# Designing a minibinder against HesB

A protein that binds along an exposed β-strand has to satisfy backbone hydrogen bonds while fitting its side chains against the surface on either side. The target here, the Fe-S cluster assembly protein HesB from Nitriliruptor sp., poses that problem with a strand flanked by both nonpolar and acidic residues. Every structure and binding outcome below is a prediction from a modelled interface, not a measurement.

Target sequence: MQVTSTAANVLAEARQAQELPEEYGVRVFAHADESGEAALALAFAEQPAEGDLVTEQDGTEIYVAPELAEPLAGSTLDVTEGPDGPELTLVPQGDEEQ

Starting minibinder, 73 residues: NNLADENMIFIGIIGSAKTIRRLAEALSIRKLERYIRRLQEGMKQVPESTDEFKGRKLILKIAREVLAEKRSQ

Computed backbone of the complex, before any changes:
């Protein structure tokens, strides 16, 4: 998974707003919501879980859960405009070119 | 059932079941078959009561549906 500088900076600002140490990274993982539906989630984590893929962008460590490594390999975590301002989103590979 | 109790602080949701389905659809049949195998093996290492196990089980269901669709085309 790739992470844009914009996304990494948004996450670093959120980490600071939560008053978390800069050693905290961001974990990407699968989550079952209260409705029993699958979701992809982000959380700050003090360290990667065993088997996580570790990457870094602009001083922000990203931990990708091993079950997501293959499907996210070509995807990018970016920031897009949402109804409530900027929001983090996944952008599939080749979204703009073939 | 709350992964935040494991020293994680929830930020937000970046994808739904639809997002997971689209990610699986982008894989070739061969990659999707390998992925399903890895999911099944990885679930053996995760306690069944955890949200991680439940999440992986839901992804596995979606991946199998996509594989069946690809094979029917």
């Amino acid at each position: 998974m790739q992470v844009t500088s914009t996304a990494a900076n948004v996450l670093a600002e959120a980490r600071q707003a939560q008053e978390l140490p800069e050693e905290y990274g961001v974990r990407v993982f699968a989550h079952a919501d209260e409705s029993g539906e699958a979701a992809l989630a982000l959380a700050f984590a003090e360290q990667p879980a065993e088997g996580d893929l570790v990457t870094e962008q602009d001083g922000t460590e990203i931990y990708v859960a091993p079950e997501l490594a293959e499907p996210l390999a070509g995807s990018t975590l970016d920031v897009t405009e949402g109804p409530d301002g900027p929001e983090l989103t996944l952008v599939p590979q080749g979204d703009e070119e073939q | 059932n709350n992964l935040a109790d494991e020293n994680m602080i929830f930020i937000g949701i970046i994808g739904s079941a639809k997002t997971i389905r689209r990610l699986a659809e982008a894989l070739s049949i061969r990659k999707l078959e390998r992925y399903i195998r890895r999911l099944q093996e990885g679930m053996k290492q995760v306690p069944e009561s955890t949200d991680e196990f439940k999440g992986r089980k839901l992804i596995l269901k979606i991946a199998r549906e996509v594989l069946a669709e690809k094979r029917s085309q």

The binder's single strand pairs with target L40, L42 and F44, while its helices reach the region around target E67, E70 and P71. Each variant is compared with the template, meaning the best design up to that point.

## 1. N2L

Binder N2 lies in the N-terminal loop and has no steady contact with the target. N2L renders the binder neither more nor less potent in the prediction. Leucine finds no partner either, so the added nonpolar surface probably has nothing to bury against. The starting design remains the template.

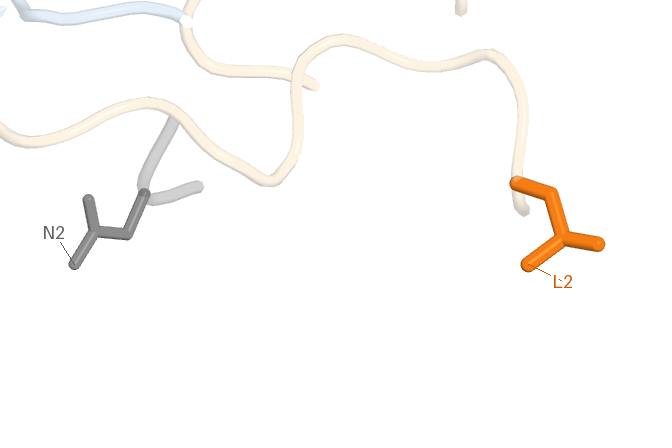
Close-up of N2L with the old binder laid onto the new pose, the old side chain gray and the new one orange; target residues, blue in these views, are too distant to be drawn. Each close-up shows one of several predicted models, with close polar atoms joined by dashes; a bond that most other predictions lack is treated as absent in the text.

## 2. G12V

Binder G12, in the strand, hydrogen-bonds backbone to backbone with target L42. When it comes to G12V, predicted binding stays about where it was. Valine keeps the bond and adds side-chain contact with L42, while binder I14 loses touch with target L90. There is evidently room for a branched residue, but no net gain, and the template stands.

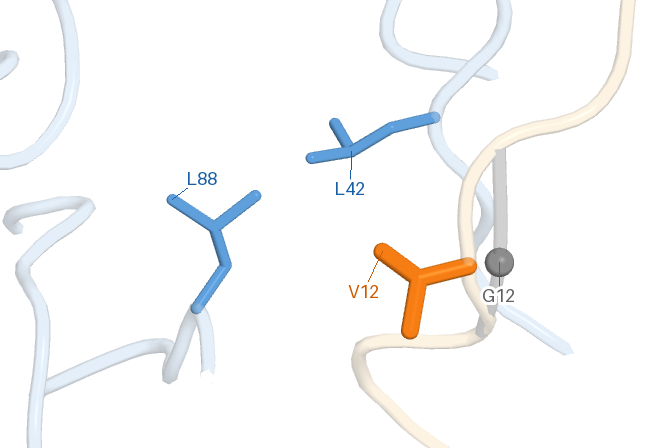
G12V beside target L42 and L88.

## 3. I9H

Binder I9, at the start of the strand, rests against target L20 and shares a backbone hydrogen bond with target F44. With I9H in place, the modelled binder binds about as well as the template. Histidine preserves both interactions and also reaches target Y24. The position seems not to require an aliphatic side chain. The replacement is not kept.

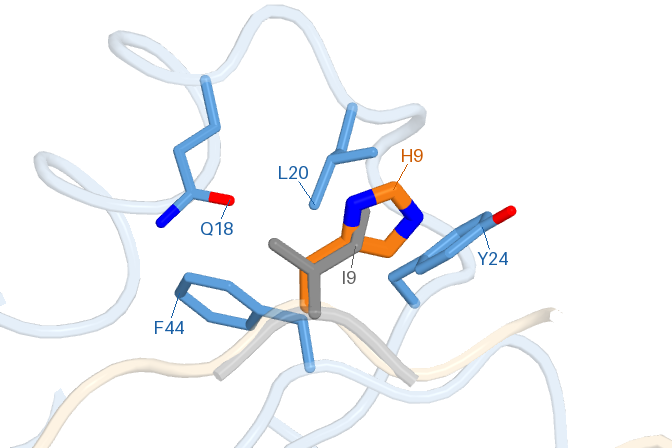
I9H with target Q18, L20, Y24 and F44.

## 4. K31I

Binder K31, in the second helix, only grazes target E70. K31I leaves predicted potency essentially unchanged. Isoleucine is just as distant, which suggests that the lysine's charge contributes little despite the nearby acid. The template keeps K31.

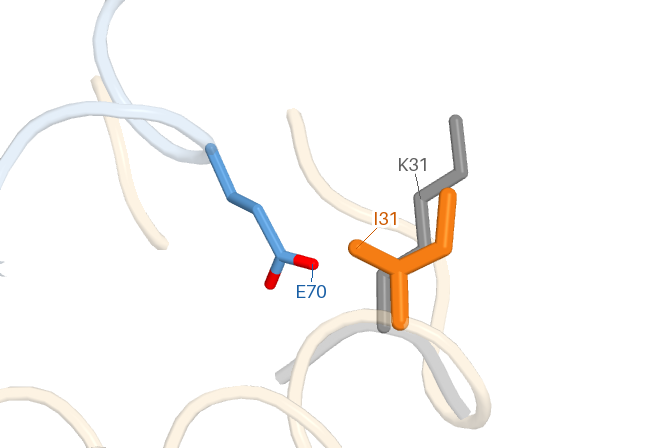
K31I near target E70.

## 5. A17I

Binder A17, in the first helix, makes a backbone hydrogen bond with target A38. With A17I, predicted binding gets far worse. The model no longer places the binder with confidence, so there are no new contacts to interpret. One possibility is that a bulky, β-branched side chain prevents the close approach this bond needs. Alanine stays.

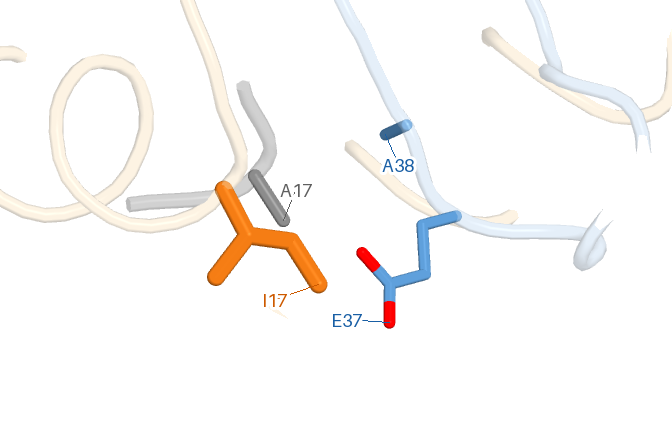
A17I with target E37 and A38.

## 6. M8L

Binder M8, in the loop before the strand, lies across target R27, F29, A43 and A45. Carrying M8L, the binder is expected to bind about the same. Leucine holds A43 and A45 but gives up R27 and F29. Contacts gained elsewhere, including a salt bridge from binder R38 to target E70, may offset this. The template is unchanged.

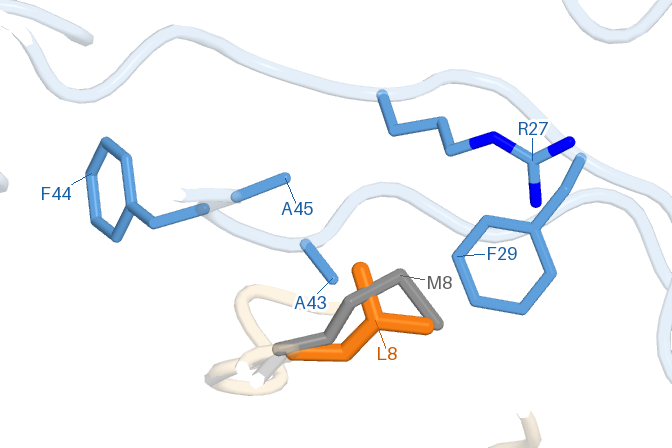
M8L among target R27, F29, A43, F44 and A45.

## 7. I9Q

This variant returns to binder I9, with its contact to target L20 and backbone bond to target F44. I9Q makes the binder no more and no less potent by prediction. Glutamine retains both and also lies against F44. Its methylene groups may supply what little packing is needed here. It is not carried forward.

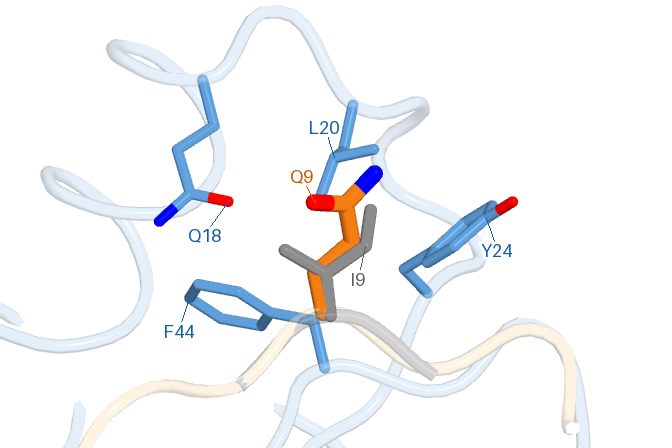
I9Q with target Q18, L20, Y24 and F44.

## 8. I9W

Here the same isoleucine, next to target L20 and F44, gives way to a large aromatic residue. For I9W, computed binding again stays about level. Tryptophan touches both residues and keeps the backbone bond. Since isoleucine, histidine, glutamine and tryptophan perform alike, the main chain probably matters more than the side chain. The template retains I9.

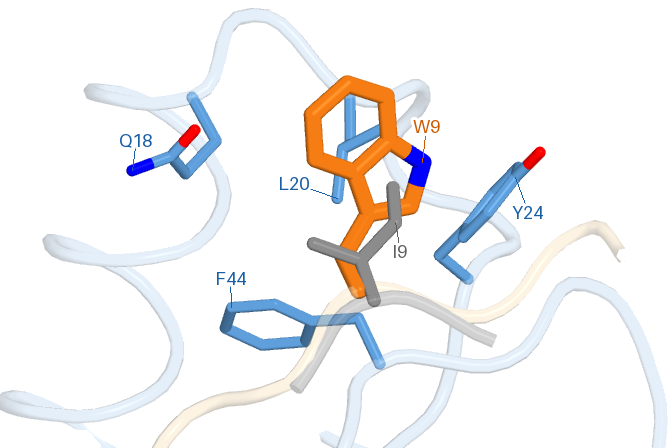
I9W with target Q18, L20, Y24 and F44.

## 9. G15A

Binder G15 ends the strand and hydrogen-bonds to the backbone of target L40, with no side chain to offer. With G15A in place, the binder is predicted to bind far better. The bond persists, and the new methyl group nestles against target L40 and L90. Nearby, binder I14 gains contact with target T89, and binder T19 with target P92, although a few contacts elsewhere lapse.

The methyl group likely fills a small nonpolar gap, and alanine may also steady a backbone that glycine leaves flexible. G15A becomes the template.

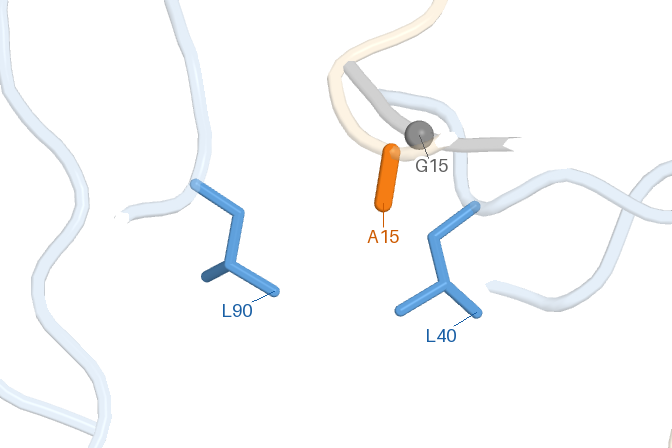
G15A against target L40 and L90.

## 10. D51V

In the new template, binder D51 in the third helix touches target H31 and forms a backbone hydrogen bond with target A32. D51V leaves the binder about equally potent in the model. Valine keeps the H31 contact but loses the bond, so neither that bond nor the negative charge appears essential. The replacement is set aside.

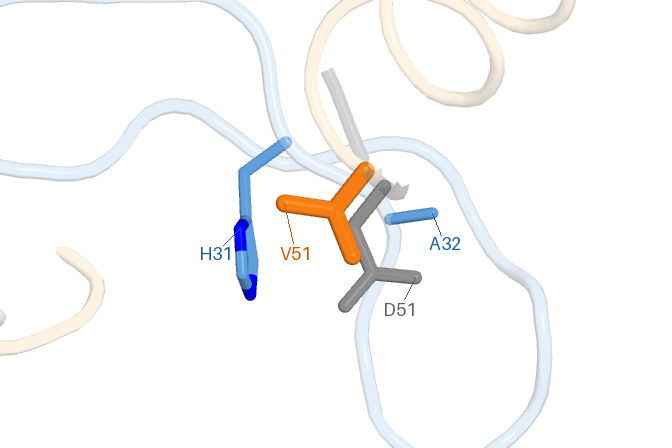
D51V with target H31 and A32.

## 11. D51Q

Binder D51, beside target H31 and A32, now changes to a neutral polar residue. As for D51Q, predicted binding holds about steady. Glutamine preserves both the H31 contact and the backbone bond to A32. With acidic, amide and nonpolar side chains faring alike, the position looks permissive. The template keeps D51.

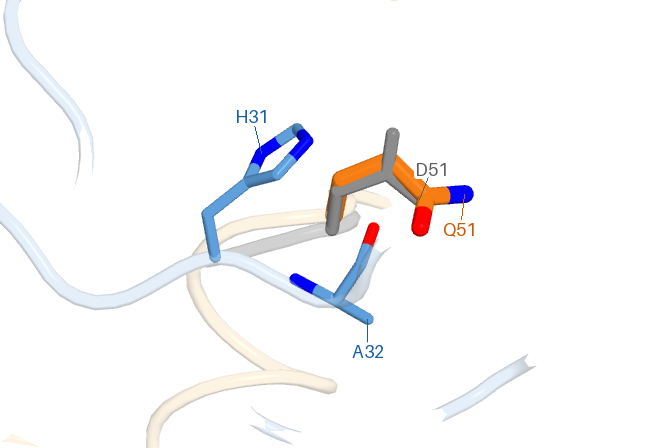
D51Q with target H31 and A32.

## 12. A15I

Binder A15 bonds to the backbone of target L40 and sets its methyl group against target L40 and L90. With A15I, the binder is expected to bind far worse. Isoleucine keeps those interactions, but neighboring binder I14 loses its contacts with target T89 and L90, including a backbone hydrogen bond to L90. The larger side chain probably overfills the gap and wedges that target segment away. Alanine is retained.

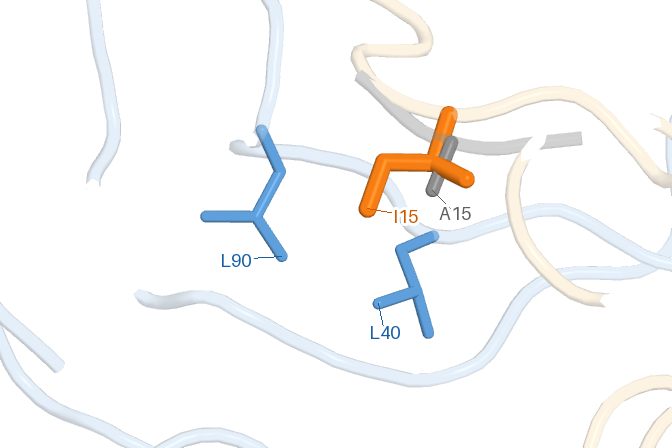
A15I against target L40 and L90.

## 13. L39R

Binder L39, in the second helix, leans on target E67. L39R renders the binder far less potent in the prediction. Arginine still touches E67 and adds a hydrogen bond to the backbone of target P66, but forms no salt bridge. Meanwhile binder L27 loses contact with target P71, and binder R38 with E67. A long, charged side chain may disturb how this part of the binder sits, even with an acid nearby. The template is unchanged.

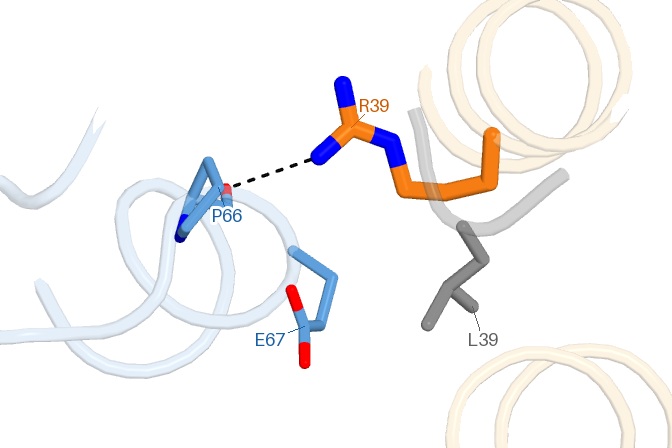
L39R with target P66 and E67.

## 14. L39I

Binder L39, against target E67, is now replaced by its isomer. When it comes to L39I, predicted binding gets better. Isoleucine touches the same residue, while distant binder D51 trades its backbone-to-backbone bond with target A32 for other hydrogen bonds to A32 and target H31.

These contacts do not clearly explain the gain. Taken with L39R, the result suggests that a compact nonpolar side chain suits this spot and that its exact shape matters. L39I joins G15A in the template.

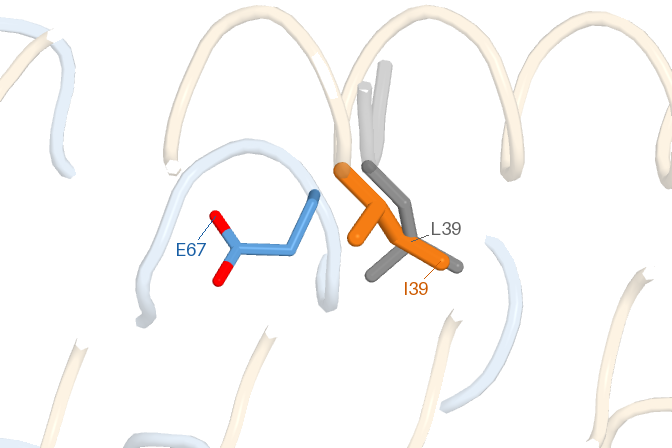
L39I beside target E67.

## 15. S16M

Binder S16 links the strand to the first helix and only brushes target A38. With S16M in place, computed binding is far worse. No reliable placement of the binder emerges, so the cause is uncertain. Methionine may be too large for this junction, or serine may help shape the turn. S16 stays.

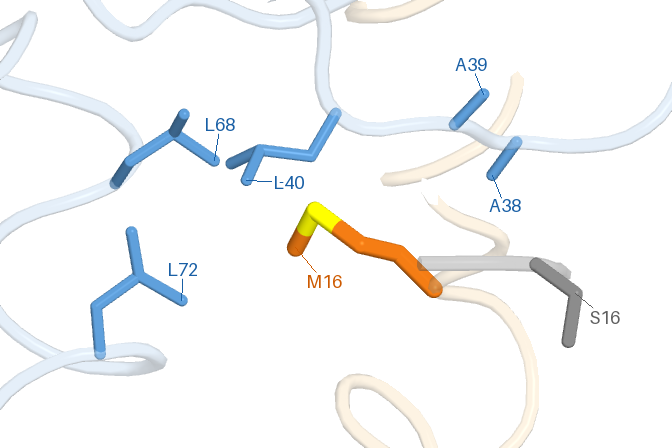
S16M with target A38, A39, L40, L68 and L72.

## 16. F10P

Binder F10, in the strand, lies against target H31 and A41. F10P leaves predicted potency about the same. Proline gives up those contacts and only skims target Q18, L42 and A43, while binder I11 gains contact with target L11. Proline may be tolerated because the backbone bonds to the target here come from the flanking residues, binder I9 and I11. The template keeps F10.

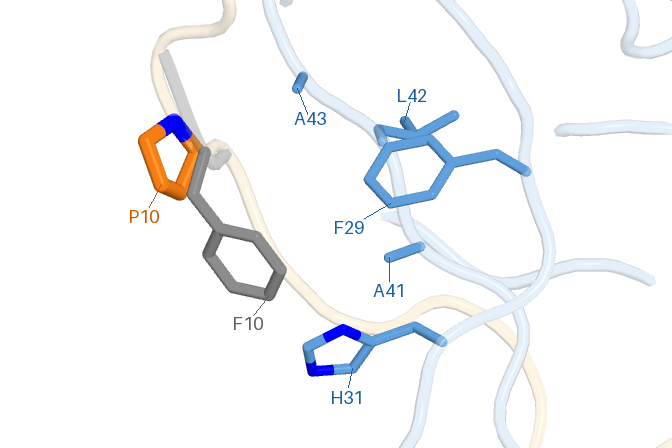
F10P with target F29, H31, A41, L42 and A43.

## 17. A15P

Binder A15 provides both a backbone bond to target L40 and contact with target L40 and L90. With A15P, predicted binding gets far worse. Proline loses all of this and merely grazes target A38 and A39. Binder S16 now bonds to the backbone of A38, while binder F10 and I13 lose contacts. Proline has no amide hydrogen to donate and restricts the backbone, which probably disrupts pairing at this end of the strand. The replacement is not kept.

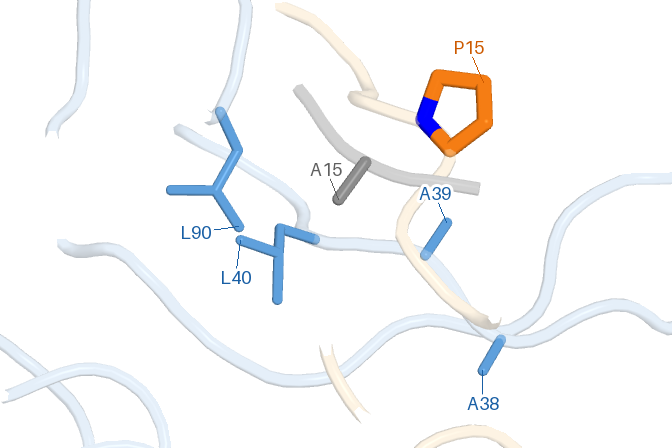
A15P with target A38, A39, L40 and L90.

## What the target wants from a binder

The best design overall is G15A/L39I, which has a confidently modelled interface and is predicted to bind far better than the starting design.

Final sequence: NNLADENMIFIGIIASAKTIRRLAEALSIRKLERYIRRIQEGMKQVPESTDEFKGRKLILKIAREVLAEKRSQ

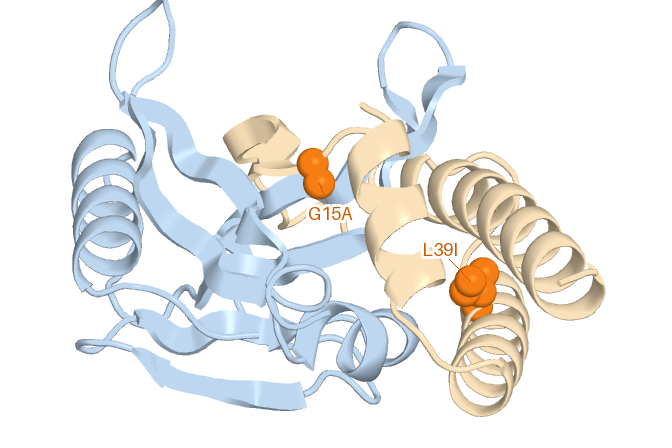
The whole final complex, with the target pale blue, the binder pale orange and the side chains changed by G15A/L39I as orange spheres.

The predictions favor a strand that pairs with target F44, L42 and L40 through binder positions 9, 11, 12, 14 and 15. Binder I11 covers target V26 and L42 through F44, and binder I14 sits among target L40, L42, L77, L88 and L90. Neither isoleucine is varied here, so the case for large nonpolar residues at these positions rests on contacts alone.

The tightest preferences lie where the strand meets the first helix. Binder position 15 favors alanine against target L40 and L90: glycine appears too small, isoleucine too large and proline incompatible with pairing. Small residues are also favored at binder positions 16 and 17, next to target A38, where methionine and isoleucine, respectively, are best avoided.

At the acidic patch, the predictions favor isoleucine over leucine at binder position 39 and strongly disfavor arginine. In the final model, the salt bridges come from other positions, with binder R34 and R38 meeting target E70 and binder R56 meeting target E67.

Binder positions 2, 8, 9, 10, 12, 31 and 51 accept the replacements tried with little predicted change. Extra contacts alone are therefore a poor guide. The predictions favor side chains that fit the available space and leave the backbone pairing intact.